Student: How does a small helical binder grip a mostly helical surface where greasy side chains and tyrosines lie among acidic ones? It has to cover the nonpolar patches without leaving charges stranded away from water. The target is a TfoX C-terminal domain-containing protein from Oceanospirillaceae, possibly just one domain of it.

Target sequence: MVAISSLKNLGEKSAEQLLTVGIKSAEELRQVGAVEAYVLLKRHYQKGISLNFLYAMEAGLRNIHWQDITIDEKLVLQTQVEALMEIYQNYDKL

The starting minibinder, 65 residues long: MSSIKRIIKRFERFYRYLRKLMKRKGKHLENPRQRRKLREIINEAIEKVFEKLQKRLEEGEFDED

Backbone model:
């Protein structure tokens, strides 16, 4: 089992937060995906989860600095986050 | 991995997650209308993501191999 805190851009605080949503290892984070994990965190914490955390997770899974994610890649990530958030919001109204 | 190939792989992951989500949430909906509505919600969201990506490709903002 590889610790989340061993990934580039991620530390012990990130690992603690991901554990609260059931993600306990780097392998599990890779299986879930950065967009999907971010949405779980946003829904769990209500506030205090920034887009920088999304970028840190994506970059960590790619083993690059989070600042090296391109604008186009950020757009795709944000678009998927928006869609997934909308799905949950609309489901909550059913 | 090129930018385009990475984007495609990310959409594949996103679609797989939505299929699992639909299965999990759908089995708790006993009303066929609610299950149909959930499917519509997910399909509409997928279409929105595809449309935004297609618009970016038409504007030439994605890298190529």
């Amino acid at each position: 089992m590889v610790a989340i805190s061993s990934l580039k851009n991620l530390g012990e605080k990130s690992a603690e937060q991901l554990l609260t949503v059931g993600i306990k290892s780097a392998e599990e984070l890779r299986q879930v995906g950065a967009v999907e994990a971010y949405v779980l965190l946003k829904r769990h914490y209500q506030k205090g989860i920034s887009l920088n955390f999304l970028y840190a997770m994506e970059a960590g899974l790619r083993n690059i600095h989070w600042q090296d994610i391109t604008i186009d890649e950020k757009l795709v990530l944000q678009t998927q986050v928006e869609a997934l958030m909308e799905i949950y919001q609309n489901y909550d109204k059913l | 991995m090129s930018s385009i190939k990475r984007i495609i792989k990310r959409f594949e992951r996103f679609y797989r997650y939505l299929r699992k989500l639909m299965k999990r949430k759908g089995k708790h909906l006993e009303n066929p209308r609610q299950r149909r509505k959930l499917r519509e919600i997910i399909n509409e969201a997928i279409e929105k993501v595809f449309e935004k990506l297609q618009k970016r490709l038409e504007e030439g903002e994605f890298d190529e191999d």

Tutor: Two binder helices lie against that surface, and each step alters the best design so far. All the structures and outcomes we discuss are computed predictions, plausible but unconfirmed by measurement.

Student: The first swap is Y17→K, in the binder's first helix. The tyrosine rests against target E36 and L84 and hydrogen-bonds to target Y88. What happens?

Tutor: Predicted affinity falls sharply. The lysine hydrogen-bonds to the backbone of target Q31, the binder shifts, and its R6 loses target R62 and E73. A flexible, charged chain probably cannot replace the ring's broad packing surface. The tyrosine stays.

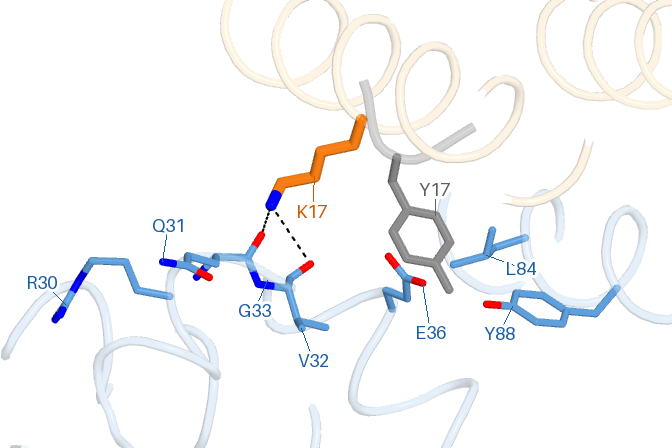
Y17→K near target Q31, E36, L84 and Y88, with the old side chain gray, the new one orange and target residues blue. These views use one predicted model apiece and draw its polar contacts as dashes; some don't hold up in repeat predictions, and the text doesn't count them.

Student: What about Q34→L with I42→Q, both in the second helix? Q34 only grazes target L94, while I42 leans on target I87.

Tutor: The pair is predicted to be severely damaging and is dropped. No reliable bound arrangement emerges. An amide may be a poor partner for target I87 at this spot, but either swap could be responsible.

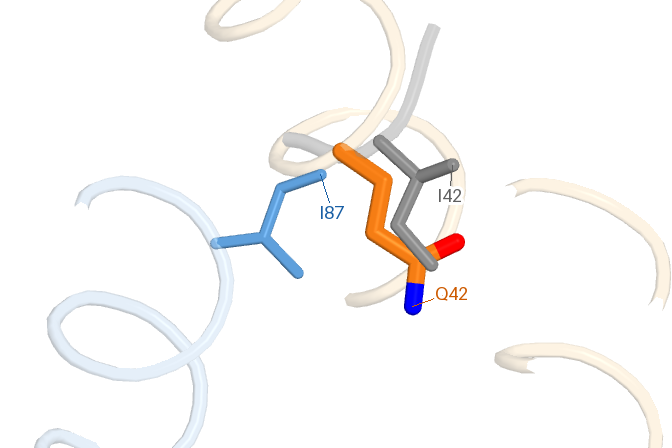
The I42→Q swap beside target I87.

Student: Next come L18→I in the first helix and A45→V in the second. Both original residues touch target I87, and A45 also meets target A83.

Tutor: This variant underperforms in silico, so neither swap is kept. I18 still touches target I87, and V45 reaches target A83, E86 and I87. Binder L38 gains target Y91, but binder I41 loses I87. Branching close to the backbone may disturb the fit around that isoleucine.

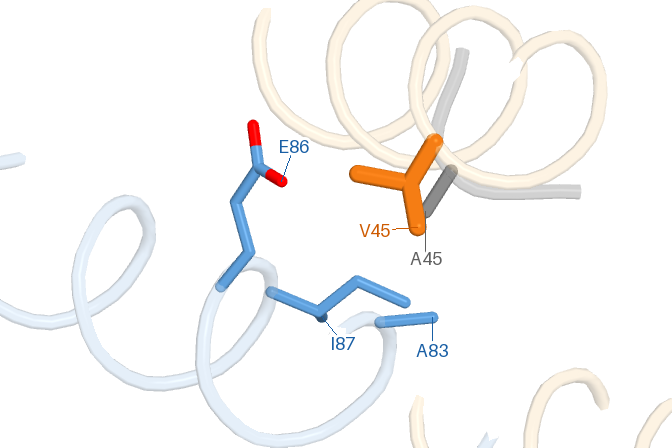
A45→V with target A83, E86 and I87.

Student: Suppose Y17→N replaces the ring that meets target E36, L84 and Y88, while K48→H replaces a second-helix lysine salt-bridged to target E86?

Tutor: The modelled interface deteriorates, and both are set aside. H48 hydrogen-bonds to target E86, but N17 merely brushes target V32. Binder R13 loses its bonds to the target backbone, although binder R24 gains a salt bridge to target E36. Losing the ring is a plausible cause, with the histidine's share unknown.

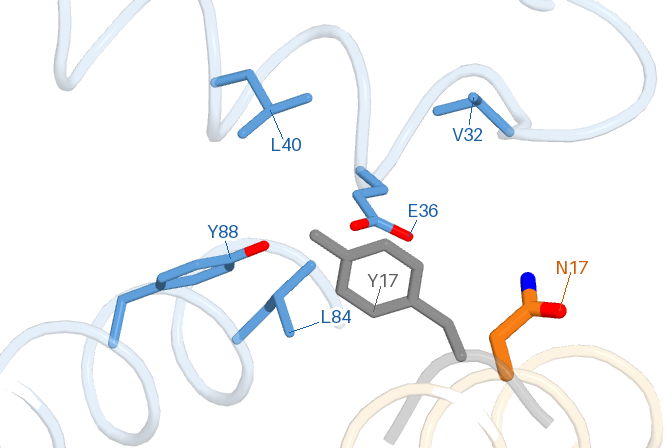
Y17→N among target V32, E36, L84 and Y88.

Student: How about L38→E with E61→G? L38, in the second helix, lightly touches target Y91 and L94, and the loop residue E61 sits near the similarly charged target D72.

Tutor: Together they are predicted to be strongly deleterious, and the binder has no trustworthy placement. Removing a repulsion should help in principle, so I suspect the new charge beside a nonpolar patch, though glycine could also loosen the loop. The starting design stands.

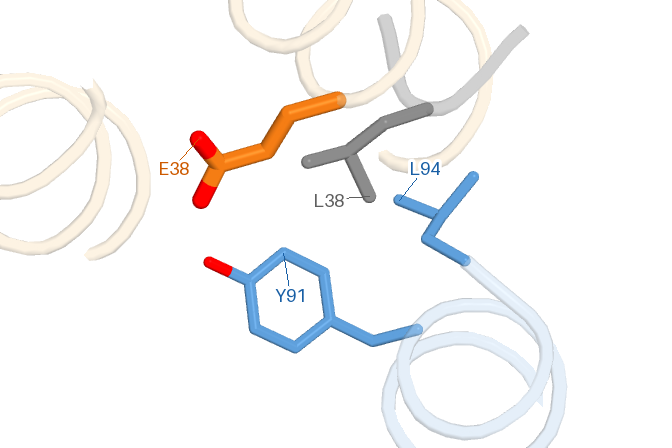
L38→E beside target Y91 and L94.

Student: And A45→L alone, where the alanine faces target A83 and I87?

Tutor: Predicted affinity falls steeply, and the swap is discarded. There is no dependable complex from which to read contacts. Leucine's forked, bulky end may fit badly against the target helix, which need not mean that every larger residue would.

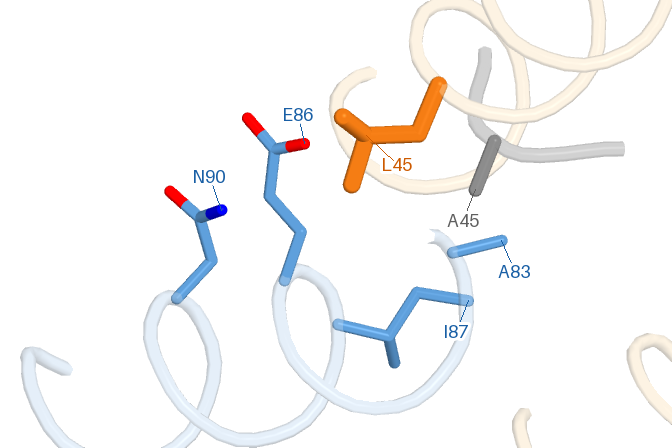
A45→L with target A83, E86, I87 and N90.

Student: The next step combines F14→R and R56→H. F14, in the first helix, lies against target Q80. R56, in the second, pairs with target D72 and touches target L75.

Tutor: The combination underperforms badly in silico and is not kept. How it would dock is uncertain. It removes both an aromatic surface and a dependable positive charge, and either loss could matter.

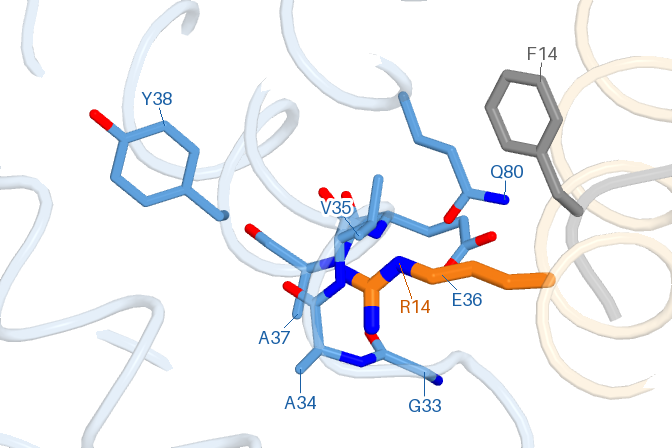
F14→R laid onto the earlier design's pose, near target V35, E36 and Q80.

Student: What of R10→Q with A45→I? R10, in the first helix, skims target V76, L77 and Q80, and A45 sits against target A83 and I87.

Tutor: The modelled interface deteriorates greatly, so neither carries forward. Q10 meets target V76 and makes a backbone hydrogen bond with target Q80, while I45 touches target A83, E86 and I87. Other contacts appear too, but binder R13 loses its bonds to the backbone of target R30 and Q31. The gains may reflect a less favorable seating, which I cannot pin on one swap.

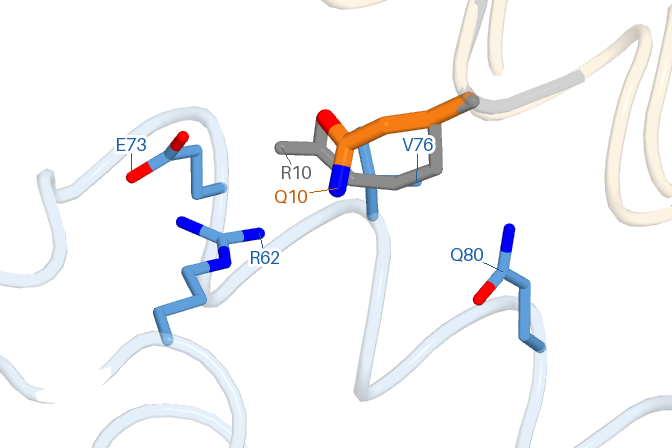
R10→Q with the old binder laid onto the new pose, near target R62, E73, V76 and Q80.

Student: Then R6→Q with Q34→I. R6, in the first helix, forms a salt bridge with target E73 but also lies against the positive target R62. Q34 hardly reaches target L94.

Tutor: These swaps are predicted to be highly damaging, leaving no convincing binding mode, and are rejected. The salt bridge may be worth more than the repulsion costs. However, both variants with a greasy residue at binder position 34 fare badly, so that swap is also a suspect.

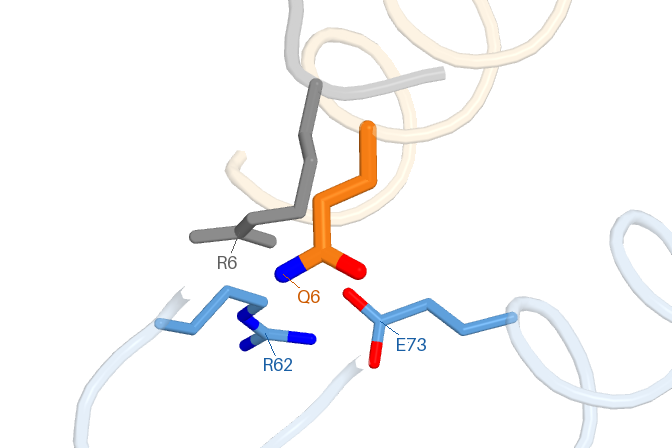
R6→Q laid onto the earlier design's pose, beside target R62 and E73.

Student: Now I42→V with A45→Q. Both old residues contact target I87, with the alanine also on target A83.

Tutor: Predicted affinity rises, and this becomes the best design so far. V42 keeps target I87, and Q45 spans target A83, E86 and I87. Binder K25 gains a backbone hydrogen bond with target Y91, although binder K48 loses its salt bridge and binder I41 loses target L94.

Valine and isoleucine at position 45 reach the same target residues, so contacts alone don't explain this. Perhaps glutamine, slim near the backbone and polar at its tip, better suits a boundary between greasy and acidic surface. The smaller V42 may also make room, so the credit belongs to the pair.

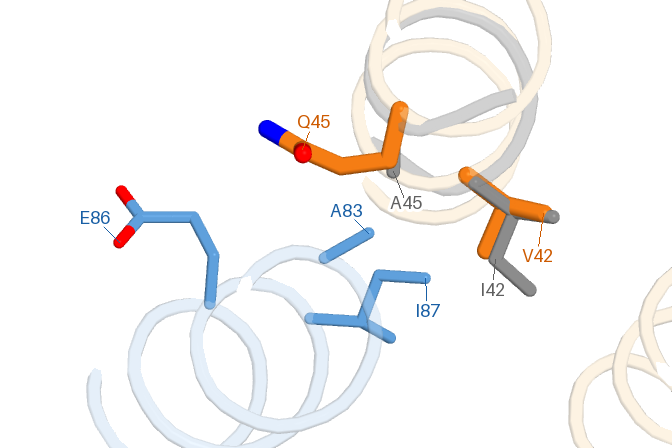
A45→Q and I42→V with target A83, E86 and I87.

Student: On that new background, what do L21→M and L29→M do? L21, in the first helix, touches target Y88, and L29, in a loop, touches target Y91 and L94.

Tutor: They underperform by a wide margin in silico, so the leucines remain. The methionines keep the same partners, while binder K25 loses its backbone bond with target Y91. That hardly explains so large a drop, though ordering more flexible side chains may carry a cost.

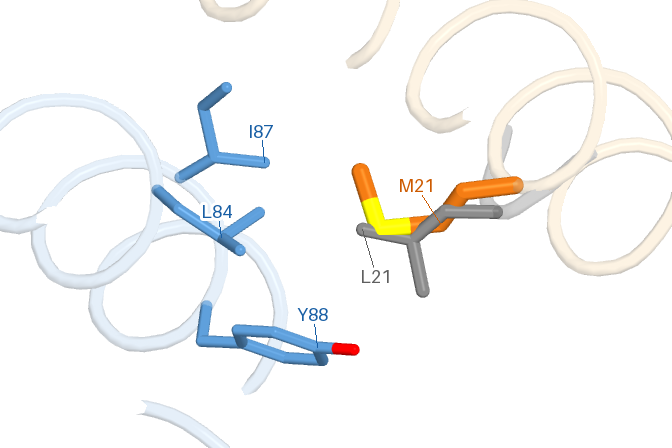
L21→M near target L84, I87 and Y88.

Student: What about L38→I, given the leucine's faint contact with target Y91 and L94?

Tutor: Here the swap is predicted to be strongly deleterious and is not adopted. I38 settles against target N90 and Y91, but binder K25 loses its backbone bond with Y91, and binder K37 loses target L94. Closer packing at one position may come at its neighbors' expense.

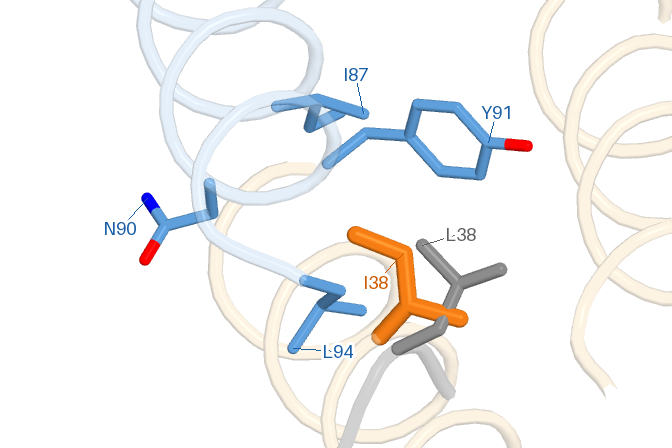
L38→I among target I87, N90, Y91 and L94.

Student: And K25→L? This first-helix lysine lies against target Y91 as well as making that backbone hydrogen bond.

Tutor: The modelled interface improves, and L25 joins V42 and Q45 in the best design so far. The leucine rests on target Y91 without the hydrogen bond. Farther along, binder R13 gains a bond to the backbone of target V32, and binder F14 reaches target L84. A compact, uncharged side chain probably suits the tyrosine ring better.

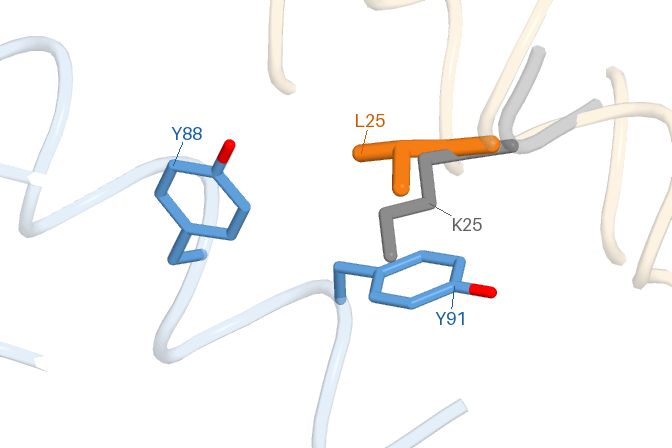
K25→L beside target Y88 and Y91.

Student: Next is R10→T. In the current design, the arginine forms a salt bridge with target E58 and lies along target L77 and Q80.

Tutor: Predicted affinity falls, so R10 is retained. Threonine scarcely reaches target L77 and Q80, and the salt bridge is gone. Binder R13 also loses its bonds to the target backbone, and binder F14 loses target A83. Arginine's length and charge seem to help seat this helix.

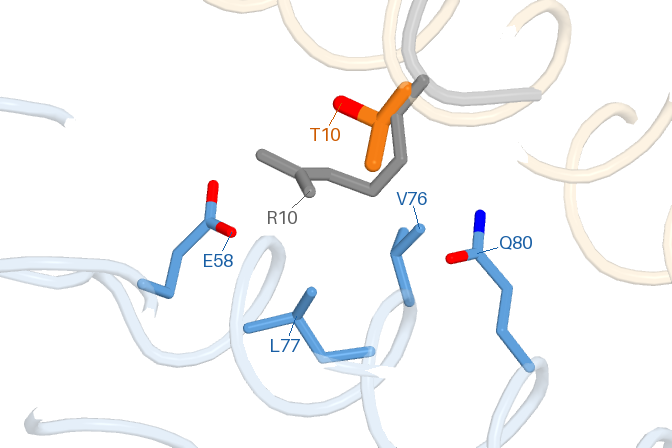
R10→T with target E58, V76, L77 and Q80.

Student: What does L38→I do with L25 in place? L38 still only brushes target Y91 and L94.

Tutor: This time it is predicted to be neutral, and the design keeps L38. I38 contacts target Y91, and binder R56 gains target V76. Perhaps the swap costs less because the backbone bond from position 25 is no longer there to lose. A swap's effect can depend on its neighbors.

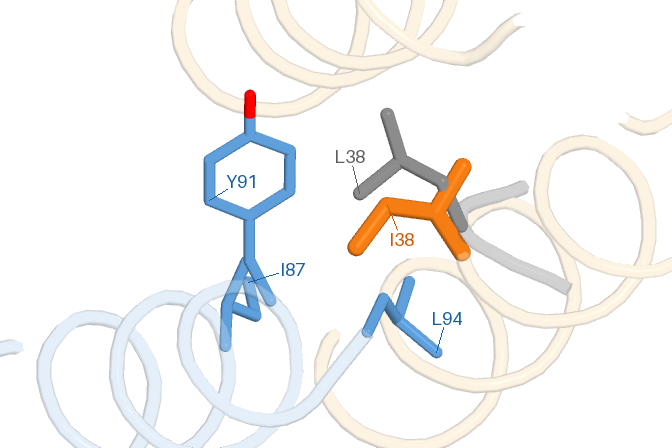
L38→I near target I87, Y91 and L94.

Student: And Y17→K on this background, where the ring lies against target E36 and L84?

Tutor: The modelled interface deteriorates severely, and Y17 stays. The lysine bonds to the backbone of target V32, and binder R24 pairs with target E36, but binder R6 again loses target R62 and E73. Since the tyrosine has no hydrogen bond to target Y88 here, its value probably lies in the ring's packing.

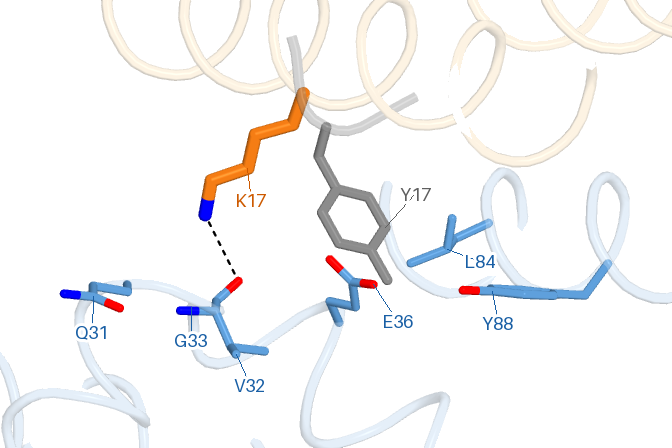
Y17→K among target V32, E36, L84 and Y88.

Student: Which design is best overall?

Tutor: The one carrying K25→L, I42→V and A45→Q, which far outperforms the starting design in silico.

Its sequence: MSSIKRIIKRFERFYRYLRKLMKRLGKHLENPRQRRKLREIVNEQIEKVFEKLQKRLEEGEFDED

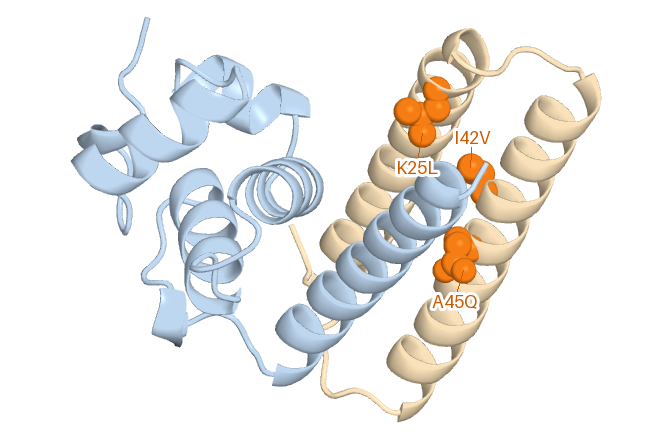
The whole final complex, with the target pale blue, the binder pale orange and side chains that differ from the start as orange spheres.

Student: So what does this target want from a binder?

Tutor: The predictions favor a nonpolar core with charged partners around it. Binder rings F14 and Y17 cover target L84, with the clearest evidence for Y17. Binder L18, I41 and V42 surround target I87, while binder L21, L25 and L29 cover target Y88 and Y91. At binder position 45, glutamine is favored when paired with V42.

Around that core, long positive side chains meet the acids: binder R6, R10, R13, K52 and R56 pair with target E73, E58, E36, E82 and D72, respectively. Of these, only R10 is changed on its own.

The predictions argue against lysine at binder position 17, a short residue at 10 and leucine at 45. Less certainly, because the swaps come in pairs, they disfavor charge at 14 or 38, glutamine at 42, valine or isoleucine at 45, and methionines at 21 and 29. Overall, they favor side chains that fit their own patch while leaving both helices well seated.